# A minibinder for an SMI1/KNR4 family protein from Burkholderia

Target sequence: MTLPDDVHAHLLKQTGNVERDDPKAVLDALDHLGILRDTEFAVFYLTYQGPFISRRPVAELWDLLDYSGIVASLDYVRDRYEFPDHLLPLTSDEGEGMYLYDALSGAVHDYDLGMHARFMASEIDARWATFSAFLMWYFDDTAAG

Starting binder sequence: MISWEQFLKQIKIYFKFAKNLFKNNELELAKRLLKKLKEAIEYAMENYDEEDIKRQLKEIEKEAKEIKKKVEEEEKKQQ

The predicted pose of the binder on its target:
Amino acid sequence: MTLPDDVHAHLLKQTGNVERDDPKAVLDALDHLGILRDTEFAVFYLTYQGPFISRRPVAELWDLLDYSGIVASLDYVRDRYEFPDHLLPLTSDEGEGMYLYDALSGAVHDYDLGMHARFMASEIDARWATFSAFLMWYFDDTAAG
Amino acid sequence: MISWEQFLKQIKIYFKFAKNLFKNNELELAKRLLKKLKEAIEYAMENYDEEDIKRQLKEIEKEAKEIKKKVEEEEKKQQ
Repeated sequence: MTLPDDVHAHLLKQTGNVERDDPKAVLDALDHLGILRDTEFAVFYLTYQGPFISRRPVAELWDLLDYSGIVASLDYVRDRYEFPDHLLPLTSDEGEGMYLYDALSGAVHDYDLGMHARFMASEIDARWATFSAFLMWYFDDTAAG
Repeated sequence: MISWEQFLKQIKIYFKFAKNLFKNNELELAKRLLKKLKEAIEYAMENYDEEDIKRQLKEIEKEAKEIKKKVEEEEKKQQ
């Protein structure tokens, strides 16, 4: 499984050398989460070192094992929002919403706090069908400020 | 909680990225990352007792303040 060339080019342009040089901790975390190594989600976090910042006016995309990142935030979001275990927070909840990765489907939700009840009732579709579609949107260099 | 060595590595990466963003004239992104760097340094100072990380964090913090000043000066010129 390979990520879109545009994502790689954006990260390289942004920070120079973004590739992760020792992914062992990330591999262990993915195994613990039950995420297969050949998924786009796994390939992204095994390949690239955060932090990840969009040109869009949106929150930072968290690295998997950052001190305030995805894994560090799981207990908080599961307790606060009662999300099932297969939903992973990709960003903070500071903006009355967040992006959520669905580890069962590979889709990404644009979660809106004001729509919580409908979201939990499965009445709102994921905004991006795949993690790579989300990444191409998140890192779009042509996005206007 | 990760080791102080791993946390220091993360902080050095944040600082490297902020410098690259400034070099690439990504001033708003550089400011956002410098803010994250400052928060990470504050967290590390509160949560690790080792003198080695504290000494290196103070040096990084000094350099980051110099970069932040340059970012703010460049923003003023571009307004």

The site on this SMI1/KNR4 family protein consists mostly of loops. The target offers nonpolar surface at Pro51, Ile53 and Tyr67, negative charge at Glu60 and Asp66, positive charge at Arg55, and accessible backbone groups. From the binder's first helix, Tyr14 and Phe17 rest on target Pro51. From its second, Leu29 and Leu33 cover target Ile53, while Lys36 reaches the acidic side chains.

All structures and binding outcomes here are computed; none comes from experiment. Each step applies edits to the template, the best design so far.

1. Q10M and Y43F replace binder Gln10, which grazes target Asp66, and binder Tyr43, which rests on target Tyr67. Relative to the template, they are predicted to weaken the association. Met10 reaches Tyr67, but Phe43 makes no lasting contact, and binder Lys36 loses its salt bridge to Asp66. The new packing apparently fails to repay these losses, and the template stands.

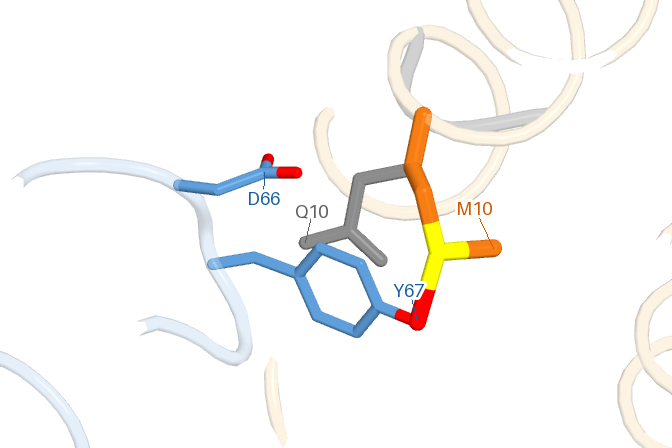
Q10M near target Asp66 and Tyr67, with the old binder laid onto the new pose, the old side chain gray, the new one orange and target residues blue. Dashes in these pictures mark polar contacts in a single prediction; a bond that most other predictions lack is treated as absent in the text.

2. Q10M returns with R32I and K36I. Binder Arg32 hydrogen-bonds to the target backbone at Ser54 and Val58, and binder Lys36 forms salt bridges with target Glu60 and Asp66. The edits make a far poorer predicted binder. No reliable bound arrangement emerges, plausibly because isoleucine supplies neither the charge nor the hydrogen bonds of the side chains it replaces.

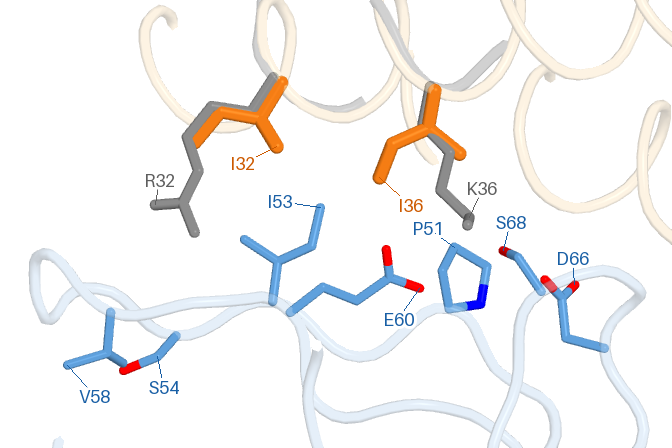
K36I and R32I laid onto the earlier design's pose, near target Ser54, Val58, Glu60 and Asp66.

3. I13L and L29F alter the binder's contacts with target Gln49 and Ile53, respectively. Predicted binding goes down. Leu13 keeps its partner and Phe29 extends onto target Ser54 and Arg55, but binder Arg32 loses its bond to the target's Val58 backbone. The ring may be too bulky beside this loop, although its effect is not isolated.

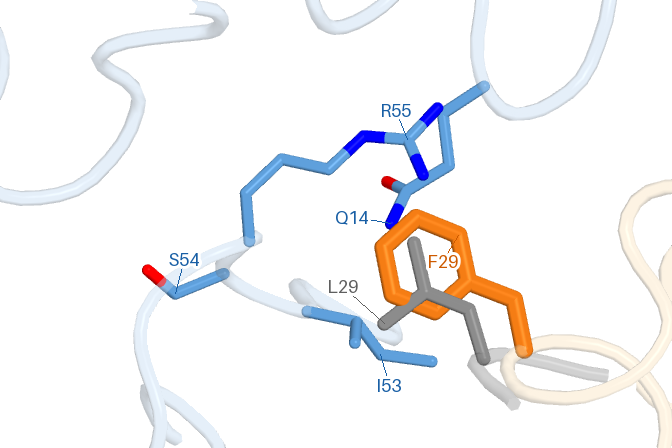
L29F beside target Ile53, Ser54 and Arg55.

4. F17M replaces a binder ring lying against target Thr15, Gly50 and Pro51, and E39R reverses a charge at the fringe of target Tyr67. The predicted verdict for binding is improvement. Met17 touches target Asn17 and Pro51, Arg39 only skims target Tyr67 and Glu94, and binder Asn20 and Leu21 lose contacts. A flexible side chain may fit better at position 17, or positive charge may suit the acidic surroundings. Both edits enter the template.

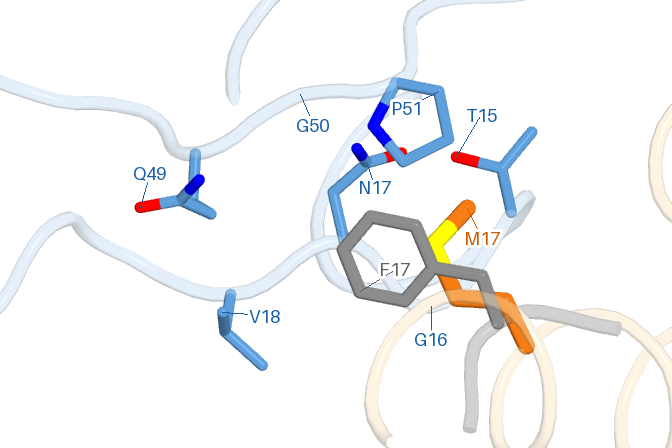
F17M among target Thr15, Asn17, Gly50 and Pro51.

5. Q10E, I13T and L33M come together. Binder Gln10 now hydrogen-bonds to target Gln49, which binder Ile13 also touches, and binder Leu33 lies on target Pro51. The modelled association weakens greatly. Thr13 bonds to Gln49 and Met33 shifts to target Ile53. Glu10 bonds to the target's Tyr67 backbone but sits close to Asp66, which loses its links to binder Tyr14 and Lys36. Repulsion between carboxylates is a likely cause.

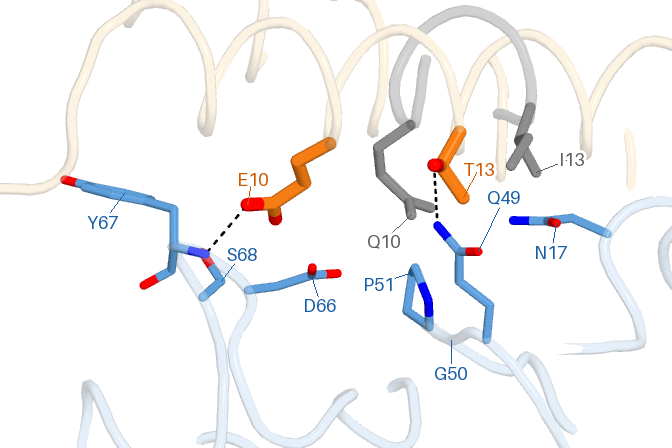
Q10E and I13T near target Gln49, Asp66 and Tyr67.

6. F7M changes a binder residue resting on target Tyr67, and K36H changes the partner of target Glu60 and Asp66. The result is a poorer binder by prediction. Met7 still touches Tyr67, whereas His36 retains only target Pro51. Shorter than lysine and mostly uncharged at neutral pH, histidine probably cannot replace the salt bridges.

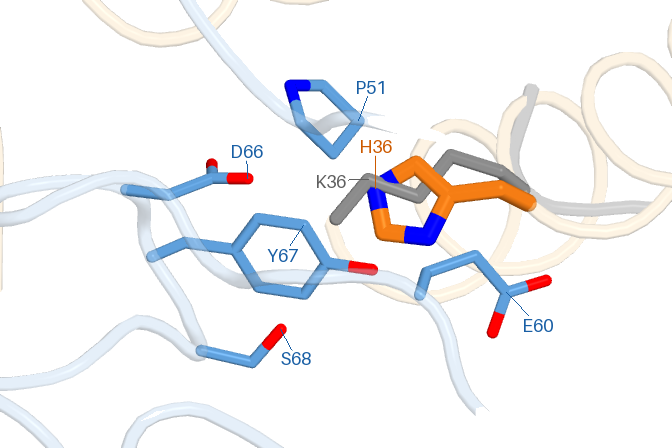
K36H near target Pro51, Glu60 and Asp66.

7. Y14M, M17T and R39M are combined. Binder Tyr14 and Met17 share target Pro51, the tyrosine also bonds to target Asp66, and binder Arg39 is peripheral. Computed binding goes down. Thr17 touches target Thr15 and Pro51, Met39 stays marginal, and Met14 scarcely reaches Pro51. Losing the tyrosine's ring and hydroxyl is a plausible cost, though the other edits may contribute.

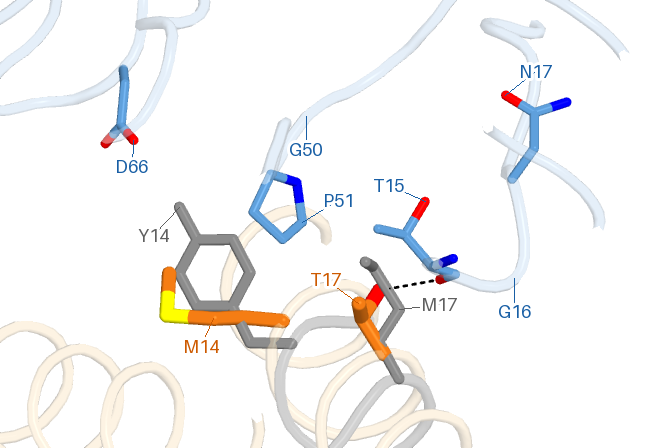
M17T and Y14M near target Thr15, Pro51 and Asp66.

8. Q6T and D49P alter binder residues with no stable target contact, in the first helix and a loop, while I13T alters the one beside target Gln49. The prediction for binding is improvement. Thr13 stays against Gln49. Binder Ile2 gains target Tyr67, and binder Gln10 gains target Asp66 and a bond to the Leu65 backbone, although binder Lys9 loses its salt bridge to target Asp21. The first helix may settle more favorably, but no single edit can be credited. All three are carried forward.

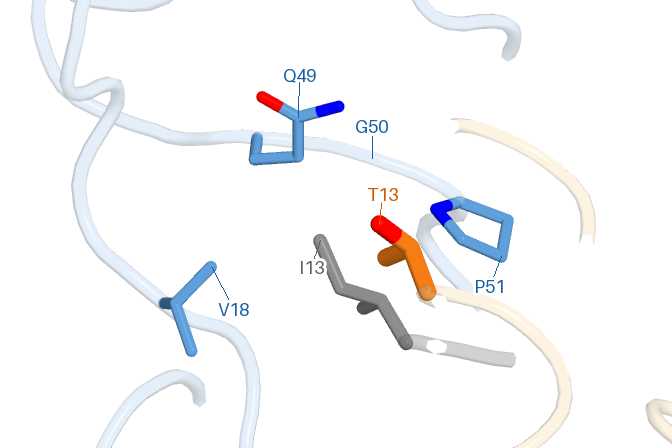
I13T beside target Gln49, Gly50 and Pro51.

9. L33M and K36H change two binder residues on target Pro51, the lysine also pairing with target Glu60 and Asp66. They are predicted to weaken the association sharply. Met33 moves to target Ile53, and His36 merely brushes target Tyr67. Giving up both the proline contact and the charge pairing probably loosens the second helix's hold.

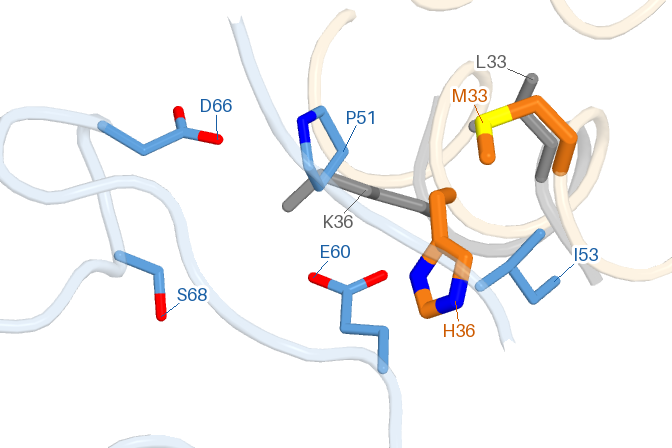
K36H and L33M near target Pro51, Ile53, Glu60 and Asp66.

10. F7M and K36H, at the contacts with target Tyr67 and the acidic pair, are joined by N24Q, where binder Asn24 bonds to the target's Gln14 backbone. The design is expected to be a much poorer binder. Gln24 bonds to the target's Lys13 backbone instead, Met7 keeps Tyr67, and His36 touches only target Pro51. The missing lysine charge is again the likeliest explanation.

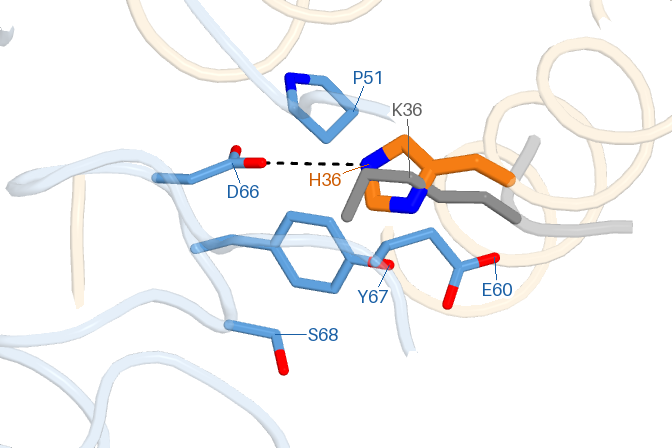
K36H with target Pro51, Glu60, Asp66 and Tyr67.

11. F7M, Q10E and L21F all fall in the binder's first helix. The old residues respectively touch target Tyr67, bond to the target backbone at Leu65 and Tyr67, and touch target Thr15. Predicted binding drops steeply. Met7 keeps its contact and Phe21 moves to target Ile53. Glu10 loses the backbone bonds and lies near target Glu60 and Asp66, which probably repel it.

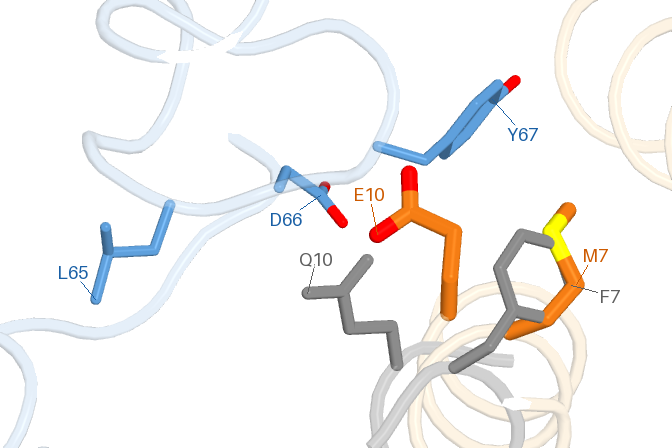
Q10E and F7M beside target Leu65, Asp66 and Tyr67.

12. Q10E and L33M replace the binder's amide beside target Asp66 and its leucine on target Pro51. The computed verdict for binding is severe impairment. The binder cannot be placed with confidence, so its new contacts are unknown. Charge repulsion would agree with steps 5 and 11, but the methionine may share responsibility.

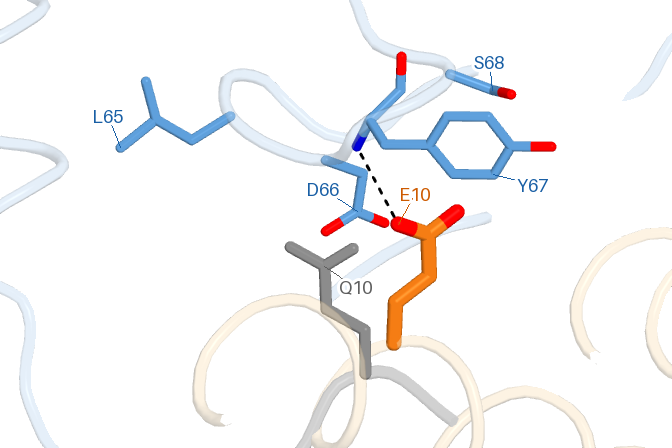
Q10E near target Leu65, Asp66, Tyr67 and Ser68.

13. Q10I replaces the binder amide that bonds to the target's Leu65 and Tyr67 backbone, and L29Y enlarges the residue on target Ile53 and Arg55. The predicted association becomes much weaker. Tyr29 adds hydrogen bonds to target Ser54 and Arg55, yet binder Arg32 loses target Val58, as in step 3. Ile10 simply rests against target Asp66. The new bonds seem not to compensate for the established ones.

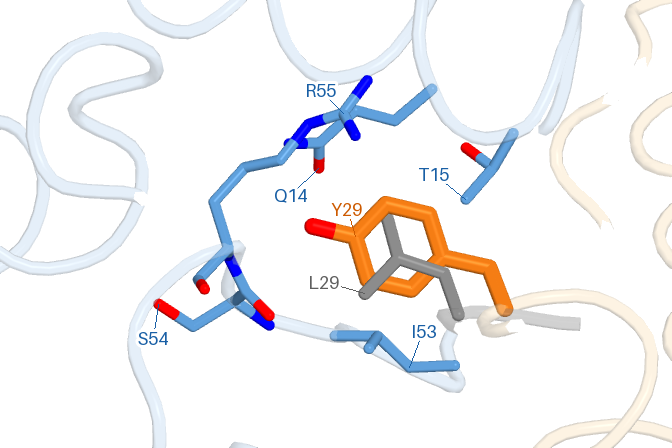
L29Y against target Ile53, Ser54 and Arg55.

14. I2P, Q10E and K36Y alter the binder's contacts with target Tyr67, the neighboring backbone and the acidic pair, respectively. They make a far poorer binder in the prediction. Pro2 has no lasting contact, and Glu10 again approaches target Asp66. Tyr36 lies against target Pro51, Glu60 and Tyr67 and bonds to Asp66, but it is neutral. Adding an acid while removing a base probably mismatches this negative patch.

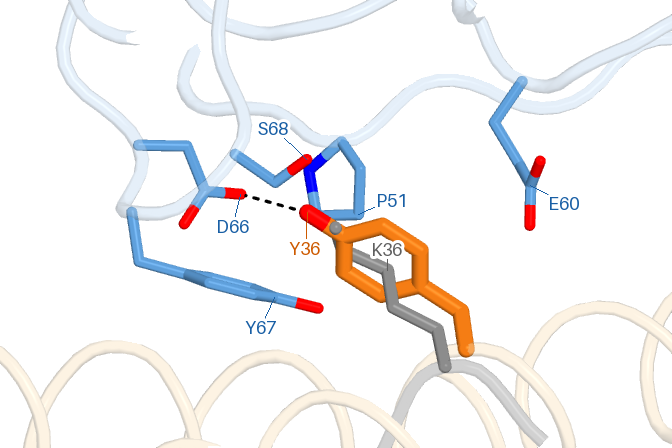
K36Y among target Pro51, Glu60, Asp66 and Tyr67.

15. Q10Y and K36H replace the binder's glutamine and lysine that both meet target Asp66. Modelled binding goes down by a wide margin. Tyr10 spreads over target Gln49, Asp63, Leu65 and Asp66, forming new hydrogen bonds, and His36 bonds to target Glu60. These contacts appear to be worth less than the salt bridges and backbone bonds they displace.

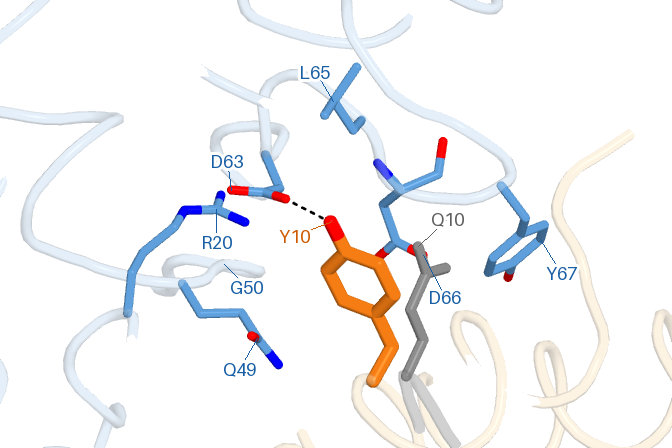
Q10Y near target Gln49, Asp63, Leu65 and Asp66.

16. M17Q changes the binder residue on target Asn17 and Pro51, and L29V shortens the one on target Ile53 and Arg55. The expected verdict for binding is improvement. Gln17 touches target Thr15 and Pro51 and hydrogen-bonds to the target backbone at Gln49 and Gly50. Val29 keeps the leucine's partners, while binder Arg32 and Leu33 settle onto Ile53. The amide may satisfy exposed backbone groups, and valine may leave its neighbors more room. Both edits are kept.

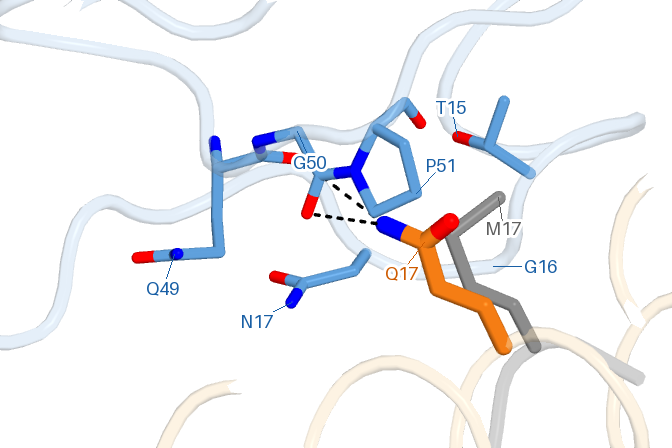
M17Q among target Thr15, Gln49, Gly50 and Pro51.

The best design overall comes from step 16 and differs from the start by Q6T, I13T, F17Q, L29V, E39R and D49P. It is predicted to bind far better than the starting design, with a confidently modelled interface.

Final binder sequence: MISWETFLKQIKTYFKQAKNLFKNNELEVAKRLLKKLKRAIEYAMENYPEEDIKRQLKEIEKEAKEIKKKVEEEEKKQQ

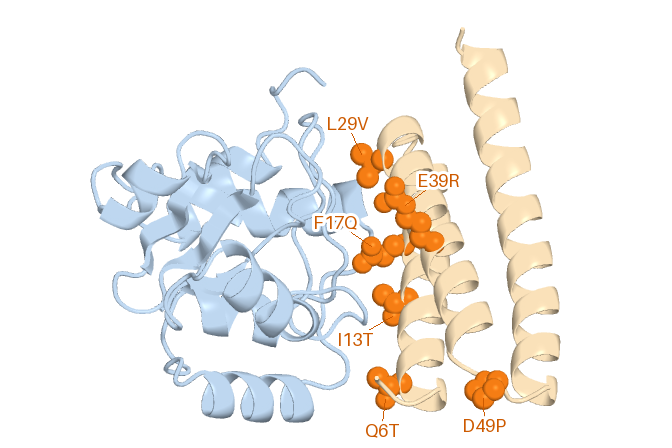
The final complex, with the target pale blue, the binder pale orange and side chains that differ from the start as orange spheres.

Because every step combines edits, preferences at single positions remain inferences. The predictions most consistently favor lysine at binder position 36, facing target Glu60 and Asp66, and glutamine at position 10, bonding to the nearby target backbone. They also favor designs in which binder Gln17 and Arg32 bond to the backbone of target loops and binder Tyr14 spans target Pro51 and Asp66. Compact aliphatic side chains at binder positions 29 and 33 cover target Ile53, while binder Ile2, Phe7, Ala40 and Tyr43 gather around target Tyr67.

The predictions disfavor designs with an acidic, nonpolar or aromatic residue at position 10, a neutral residue at 36, or an aromatic ring at 29. On this target they reward matched charge and well-placed backbone hydrogen bonds more than added bulk.